User: What is the target?

Model: It is DNA primase from Intrasporangiaceae, possibly just one domain of it. The binder is a nanobody of 114 residues.

User: Here are the starting sequences.

Target: MVSFRRRKDQTPTLPDDVRARLELGRGERILAAALAEGGTWVVVTMASLYAVPLAGEILARPWHLVDTGAWDHDTFTLTVTWVDGAPPQQWIFRDTMQVLVALRERVQASVVLMEELSFGPNRTARVVIRKSLADQSLHDQTVLGRGVRLDDPAVGAAVTDARARLREQVGLD

Nanobody: QVQLVETGGGLVQPGGSLRLSCTASGFTSSKDILTWYRQAPGKQRELVAVISPDGSYINYTDSVRGRFTISRDNTKNMVYLQMNSLKPEDTAVYYCNVFFSDSWGQGTQVTVSS

The two are predicted to dock like this:
């Protein structure tokens, strides 16, 4: 694991009540945390991404279910997309570089293999083998770009072939 | 389309120094987070150093902290990596990139050989 934190206490201190609400298991370490506008704490751990709002349910996503992140420096907005296609999550931060670095590193660590397929201009799909960073289990995934439909026979065939190639390379089939 | 050209690699003895440079062509913004990555043979590409748009945040992977220095010149769209006290384990192809981008240049080979 790559660490970008100094030994001295440069990581923002997560409030004790927020830490308690996470109920992290023994050995799961917090790598970075930042307070977003609106009072949500965004927390990067070894195994998962968490968002802890002032009230309501905690968002928890293991790293292999996080597709990618994007940072807009003009608006101070982090956008996170999900492997399952749920609506993207956005947060606005004033001081989030440690979270950005940790998030990118964790997402990148979860990717074992990836193949991009093209079906025309701006019509792509990604077939990805990711690993759970908690238990090392492997997961094959397909992320469809705009206008790409799995029920199109050409798309379905190409995805099936790519998935088989990647699974063979990692020993899943 | 941003094209990234890394230069400054070479063969150097342990304890030596190299300075890597990266020139972006096409579109880059002084608002971009800039990075250096490296990829050793048989290993995944790893983040080495990161610098915020205004230079106020800089960070490094632990194995290079204290030996490598990232810097940027926004007037020239350049990012640099000064590498001191080089070790054989620093041998890799080094890449610069815009943070969160999946577009990669050719990289520049750094070889530290005893």
């Amino acid at each position: 694991m790559v660490s970008f934190r100094r030994r001295k206490d440069q990581t923002p201190t997560l409030p004790d009540d927020v830490r308690a609400r996470l109920e992290l298991g023994r050995g799961e370490r917090i790598l970075a945390a930042a307070l977003a506008e609106g009072g949500t704490w965004v927390v990067v751990t070894m195994a998962s991404l968490y968002a802890v709002p002032l009230a309501g349910e905690i968002l928890a996503r293991p790293w292999h279910l996080v597709d990618t992140g994007a940072w807009d420096h003009d608006t101070f907005t982090l956008t996170v997309t999900w492997v399952d296609g749920a609506p993207p999550q956005q947060w606005i931060f004033r001081d989030t570089m440690q979270v950005l670095v940790a998030l990118r590193e964790r997402v990148q660590a979860s990717v074992v293999l990836m193949e991009e397929l093209s079906f025309g201009p701006n019509r792509t799909a990604r077939v990805v083998i990711r690993k759970s960073l908690a238990d090392q289990s492997l997961h094959d995934q397909t992320v469809l770009g705009r206008g790409v439909r799995l029920d199109d026979p050409a798309v379905g065939a190409a995805v099936t072939d790519a998935r088989a190639r990647l699974r063979e390379q990692v020993g899943l089939d | 389309q941003v094209q990234l050209v890394e230069t400054g690699g070479g063969l150097v003895q342990p304890g030596g120094s190299l300075r890597l440079s990266c020139t972006a062509s096409g579109f880059t913004s002084s608002k971009d987070i800039l990075t250096w990555y490296r990829q050793a043979p048989g290993k995944q590409r790893e983040l080495v150093a990161v610098i915020s748009p205004d230079g106020s945040y800089i960070n490094y992977t632990d194995s290079v902290r204290g030996r490598f220095t990232i810097s940027r010149d926004n007037t020239k769209n350049m990012v640099y990596l000064q590498m001191n006290s080089l070790k054989p384990e620093d041998t890799a192809v080094y890449y610069c990139n815009v943070f969160f981008s999946d577009s990669w240049g050719q990289g520049t080979q750094v070889t530290v050989s005893s």

Where is the site?

Model: It centers on the target's helical stretch from M97 to Q108, beside a strand running from T68 to W71 and the loop residues H73 and D74. Numbering is sequential along each chain, with no antibody scheme. All structures and binding outcomes here are computed, not measured. Each step is compared with the template, the best design so far.

User: The first step is P53F, in the nanobody's CDR2. What happens?

Model: P53 rests against the target's H73. With the swap, predicted affinity is lower, and the model cannot place the binder reliably. Proline may hold the loop in a useful shape, or phenylalanine may be too bulky here. The starting design remains the template.

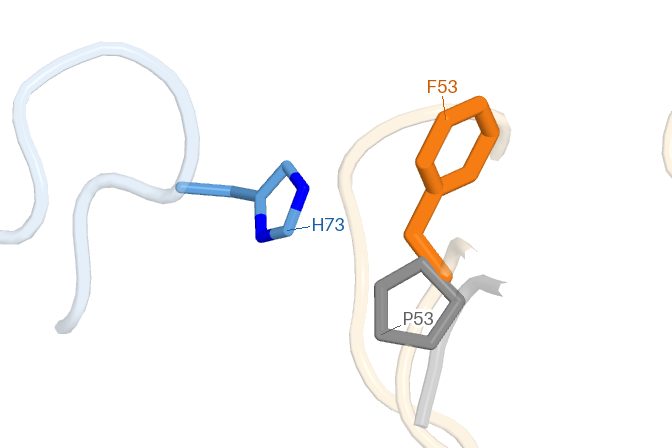
P53F near the target's H73, with the old side chain gray, the new one orange and target residues blue. In every panel, a dashed line is a polar contact in that particular model; the discussion ignores those that don't recur across predictions.

User: What about Y57H/F99W?

Model: Y57, in CDR2, lies against the target's M97 and Q98, while F99, in CDR3, meets its L100 and R104. The pair is expected to hurt and is dropped. No dependable pose emerges. Histidine offers less nonpolar surface and tryptophan needs more room, so either could be responsible.

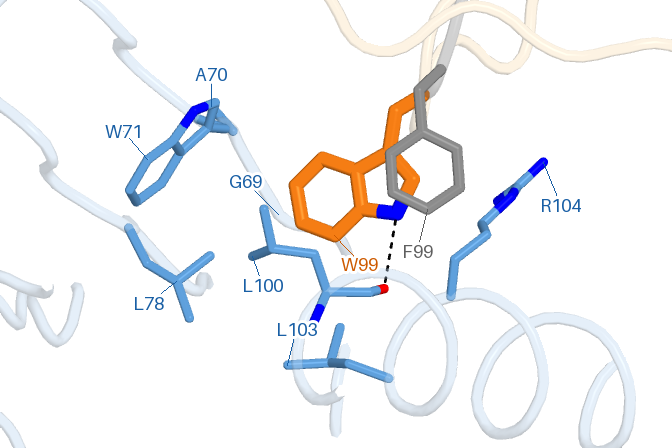
F99W with the target's W71, L100, L103 and R104.

User: And F99Y/D102N, both in CDR3?

Model: F99 touches the target's L100 and R104, and D102 forms a salt bridge with that arginine. Predicted affinity is lower, so neither swap stays. The binding position is uncertain. Asparagine gives up the charge and tyrosine adds a hydroxyl near nonpolar residues, but their effects cannot be separated.

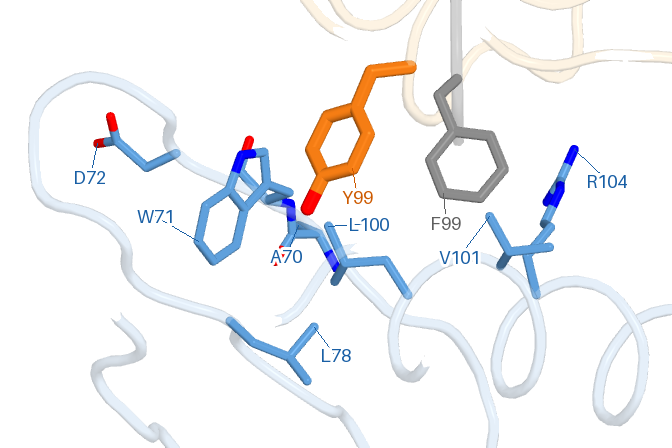
F99Y laid onto the earlier design's pose, with the target's A70, W71, L100 and R104.

User: How does Y57G fare?

Model: It removes the ring that covers the target's M97 and Q98. This is expected to hurt, and the template stands. The complex is not modelled with confidence, but glycine plausibly costs both packing and loop stiffness.

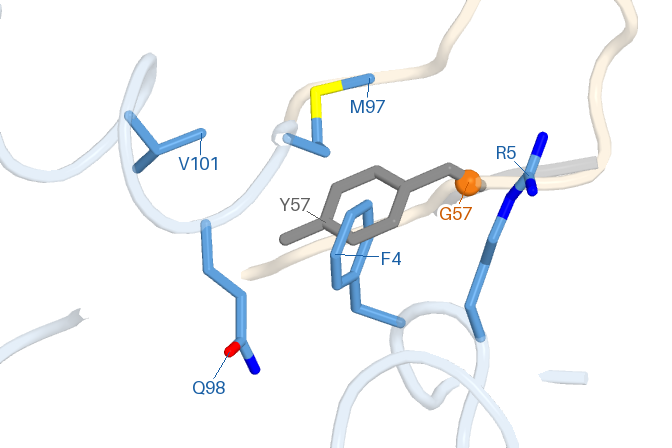
Y57G with the target's M97, Q98 and V101.

User: What does Y57K do?

Model: It replaces that same ring on the target's M97 and Q98 with a long, positively charged chain. Predicted affinity is lower, and the swap is discarded. There is no trustworthy pose to inspect, though the result suggests that length is no substitute for tyrosine's flat face.

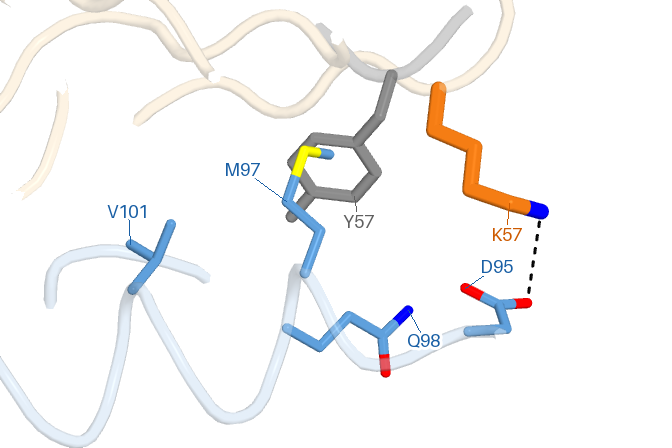
Y57K with the target's D95, M97 and Q98.

User: What about S101D, in CDR3?

Model: S101 makes a backbone hydrogen bond with the target's R104. The swap is expected to help, and this design becomes the template. D101 keeps that bond. Elsewhere, the binder's N59 gains a hydrogen bond to the backbone of the target's R5, and the binder's R65 settles against R5 too. The aspartate forms no salt bridge, so its own contacts do not explain the gain.

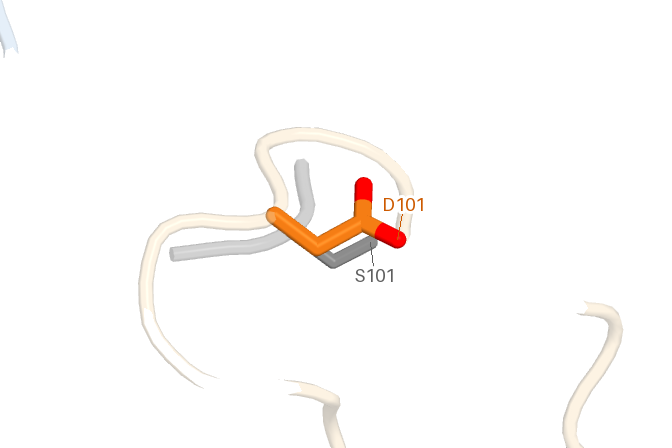
S101D, with no target residue close enough to be drawn.

User: And D101E at that position?

Model: D101 holds the target's R104 through a backbone hydrogen bond. Predicted affinity is about the same, so the template keeps aspartate. Glutamate makes the same bond, which fits a contact that does not depend on side-chain length.

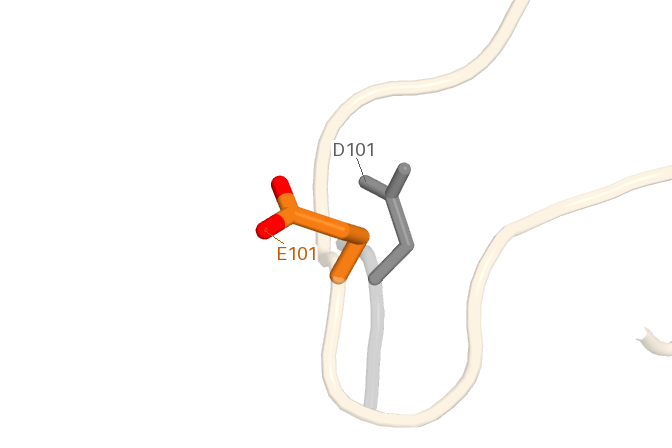
D101E, with no target residue near enough to appear.

User: What comes of P53Y/F100M?

Model: P53 touches the target's H73. F100, in CDR3, sits between strand and helix, against the target's G69, A70, W71, L103 and R104. Predicted affinity is far lower, and both swaps are dropped. The binder finds no reliable placement. Flexible methionine may fill that space less well than a ring, but losing the proline could also contribute.

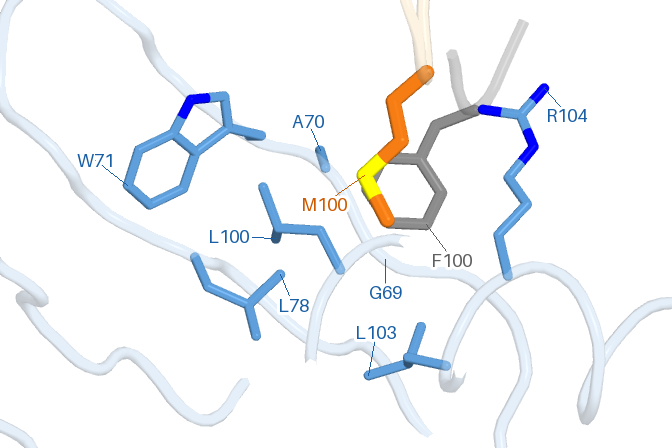
F100M with the target's G69, A70, W71, L103 and R104.

User: How about T28S/D102W?

Model: T28, in CDR1, has no lasting contact with the target, and D102 only grazes the target's R104 in this template. The pair is expected to help, and both swaps enter the template. S28 also makes no steady contact, while W102 spreads over the target's T68, V111, M114 and R126. That broad packing is the likelier reason, although this step does not isolate it.

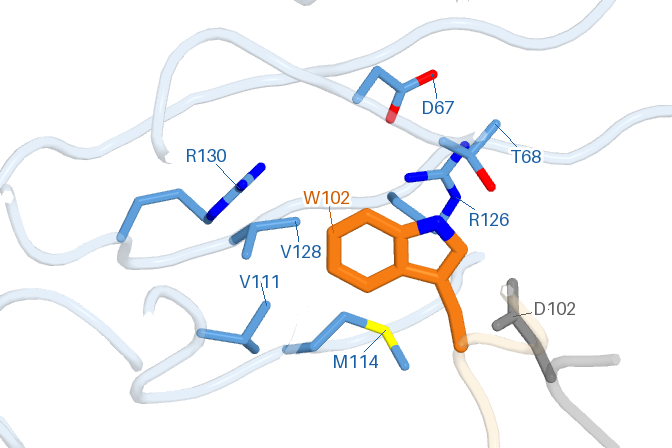
D102W with the target's T68, V111, M114 and R126.

User: What happens with Y57F/W102Y?

Model: Y57 now leans on the target's M97, and W102 covers its T68, V111, M114 and R126. These swaps are expected to hurt considerably, so the template is unchanged. The predicted pose is too uncertain to read. Both positions stay aromatic, but the lost hydroxyl at 57 or the smaller ring at 102 may matter.

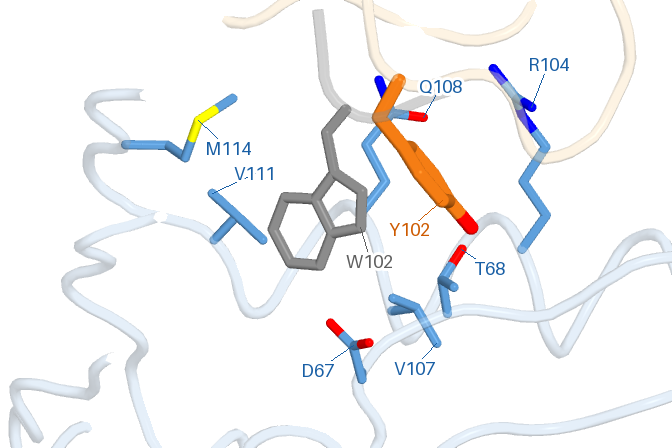
W102Y with the target's T68, R104, V111 and M114.

User: And F99L/D101L?

Model: F99 contacts the target's A70, L100 and R104, while D101 just brushes R104. Predicted affinity is far higher, making this the new template.

L99 nestles against the target's L100, V101 and R104, with a backbone hydrogen bond to R104. The binder's L101 hardly reaches that arginine. Its framework residue Y37 gains a hydrogen bond to the target's E105, and F100 adds contact with the target's L100. W102 leaves the target's V111, M114 and R126 and meets R104. A smaller side chain at 99 may let CDR3 seat better along the helix, but the credit belongs to the pair.

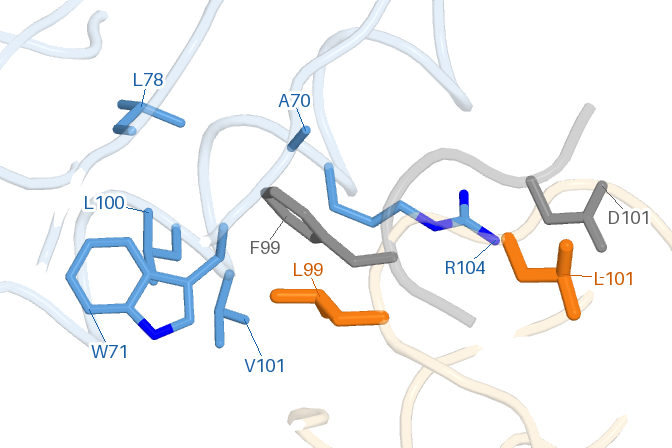
F99L/D101L with the target's A70, L100, V101 and R104.

User: What about S52V/Y57F, both in CDR2?

Model: S52 and Y57 each touch the target's M97. With the swaps, predicted affinity is much lower, and neither is kept.

Both new residues still meet M97, and V52 also reaches the target's H73. The binder's D54 gains a hydrogen bond to H73, and its L47 and W102 pick up the target's V101 and V111, respectively. However, K31 loses its packing with the target's D74, V50 leaves the target's V101, and W102 loses a hydrogen bond to the target's T68. Branched valine may disturb the fit, though Y57F is common to both pairs that remove just the hydroxyl, and both fare poorly.

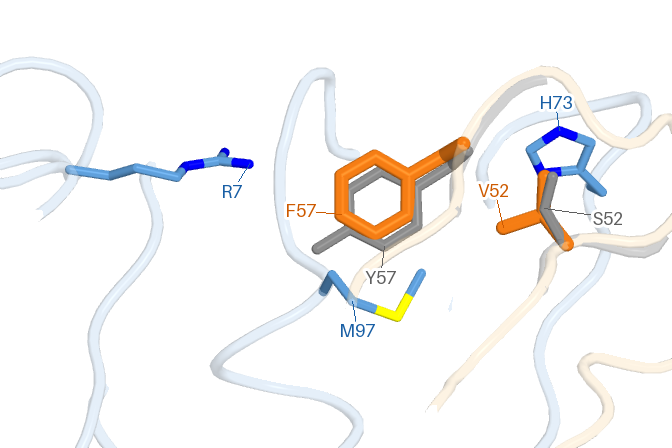
S52V/Y57F with the target's R7, H73 and M97, the old binder laid onto the new pose.

User: What if aspartate returns, with W102D?

Model: W102 hydrogen-bonds to the target's T68 and lies against T68, R104, V107 and Q108. Predicted affinity is essentially unchanged, and the template retains tryptophan. D102 forms a salt bridge with R104. The binder's Y57 gains contact with the target's Q98, while Y37 loses its bond to the target's E105. In this setting, charge pairing seems to make up for the lost packing.

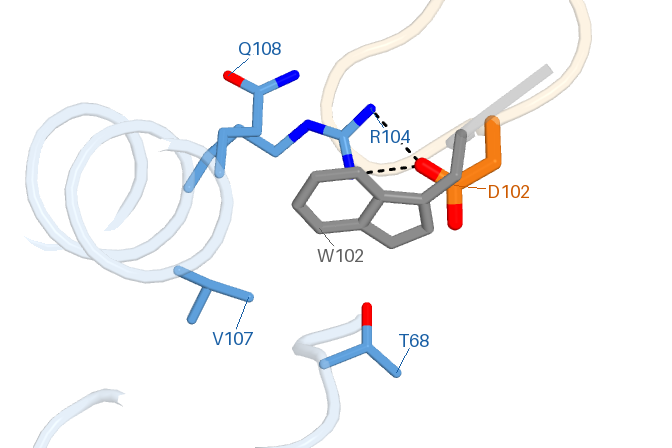
W102D with the target's T68, R104, V107 and Q108.

User: How does L99I compare?

Model: L99 touches the target's L100, V101 and R104 and makes a backbone hydrogen bond with R104. The swap is expected to make little difference, so leucine stays. Isoleucine meets the same residues without the hydrogen bond, suggesting that a nonpolar side chain of this size matters more than that bond.

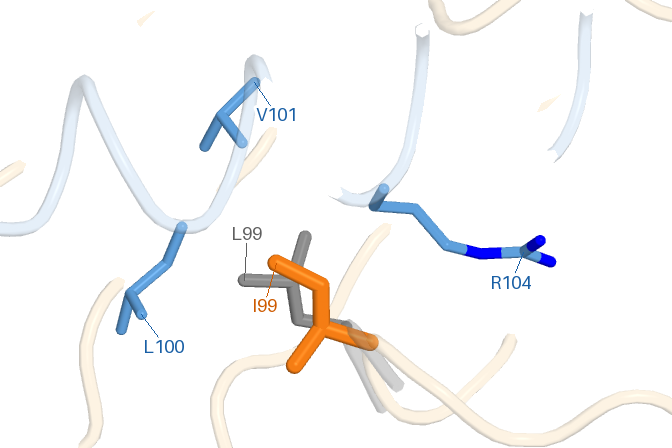
L99I with the target's L100, V101 and R104.

User: And Y57D/L99F?

Model: Y57 rests on the target's M97, and L99 sits on its L100, V101 and R104. This combination is expected to hurt a great deal and is set aside.

D57 still touches M97 but brings a negative charge close to the target's D95. F99 reaches the target's G69, A70, W71, L78, L100, L103 and R104, much of it the surface that the binder's F100 uses. The pose shifts. F100 loses the target's A70, the binder's I33 trades the target's W71 for L100, and V50 takes over from S52 on M97. The binder's V98 gains a backbone hydrogen bond with R104. Charge repulsion and competition between neighboring rings are both plausible causes.

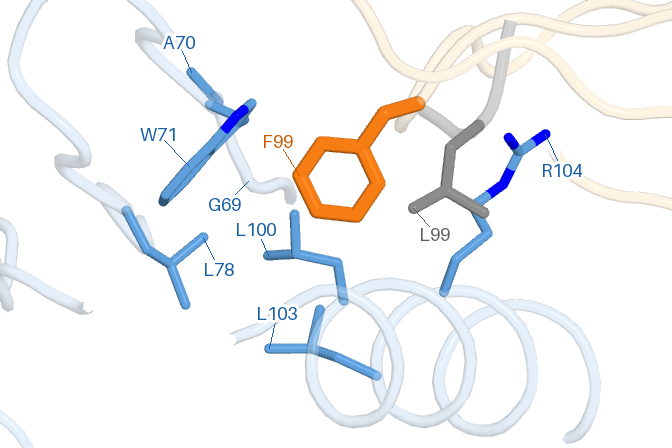
L99F with the target's G69, A70, W71, L78, L100, L103 and R104.

User: What does K31A/F100A do?

Model: K31, in CDR1, forms a salt bridge with the target's D74. F100 lies against the target's G69, A70, L100, L103 and R104. Predicted affinity is far lower, and the template stands. The model gives no convincing placement. Alanine can supply neither the charge nor the large nonpolar surface, and how the loss divides between them is unknown.

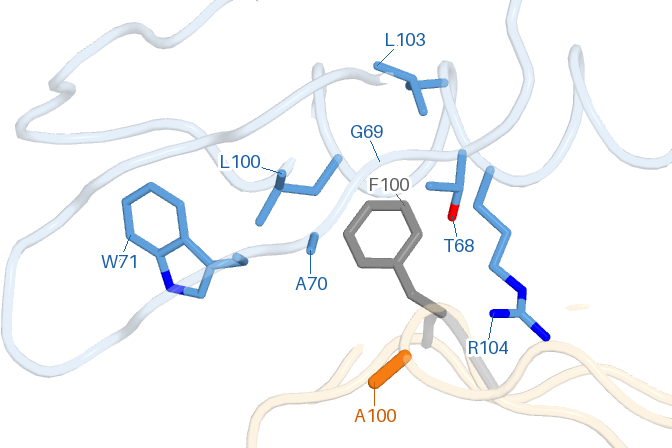
F100A with the target's G69, A70, L100, L103 and R104.

User: Which design is best overall?

Model: The one carrying T28S/F99L/S101L/D102W relative to the start. Its predicted affinity is far higher than the starting design's, and its interface is confidently modelled.

Final nanobody: QVQLVETGGGLVQPGGSLRLSCTASGFSSSKDILTWYRQAPGKQRELVAVISPDGSYINYTDSVRGRFTISRDNTKNMVYLQMNSLKPEDTAVYYCNVLFLWSWGQGTQVTVSS

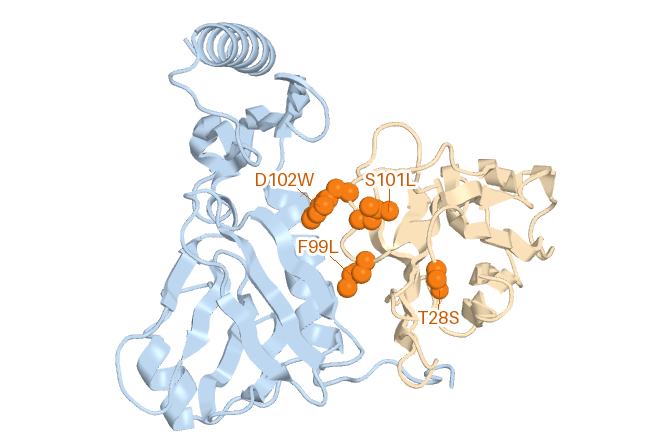
The whole final complex, target pale blue and binder pale orange, with side chains that differ from the start as orange spheres.

User: So what does this target want from a binder?

Model: The predictions favor a CDR3 that fits closely against the helix and strand. Binder position 99 suits leucine or isoleucine, against the target's L100, V101 and R104. Position 100 appears to want phenylalanine, though it is only replaced alongside other swaps. Position 102 accepts tryptophan for packing or aspartate for pairing with R104. Position 101 makes little direct contact, so its preference is unclear.

Around that core, the predictions favor keeping the binder's P53 beside the target's H73, and Y57 and a small S52 on the target's M97. The binder's K31 pairs with the target's D74, and I33 covers its W71 and M97. The framework contributes too, with Y37 and L47 at the target's E105 and R45 making a backbone hydrogen bond with its Q108.

They argue against a bulky ring at 53, replacing the tyrosine at 57 and shrinking the side chain at 100. With less certainty, they also disfavor an aromatic residue at 99 and negative charge near the target's D95.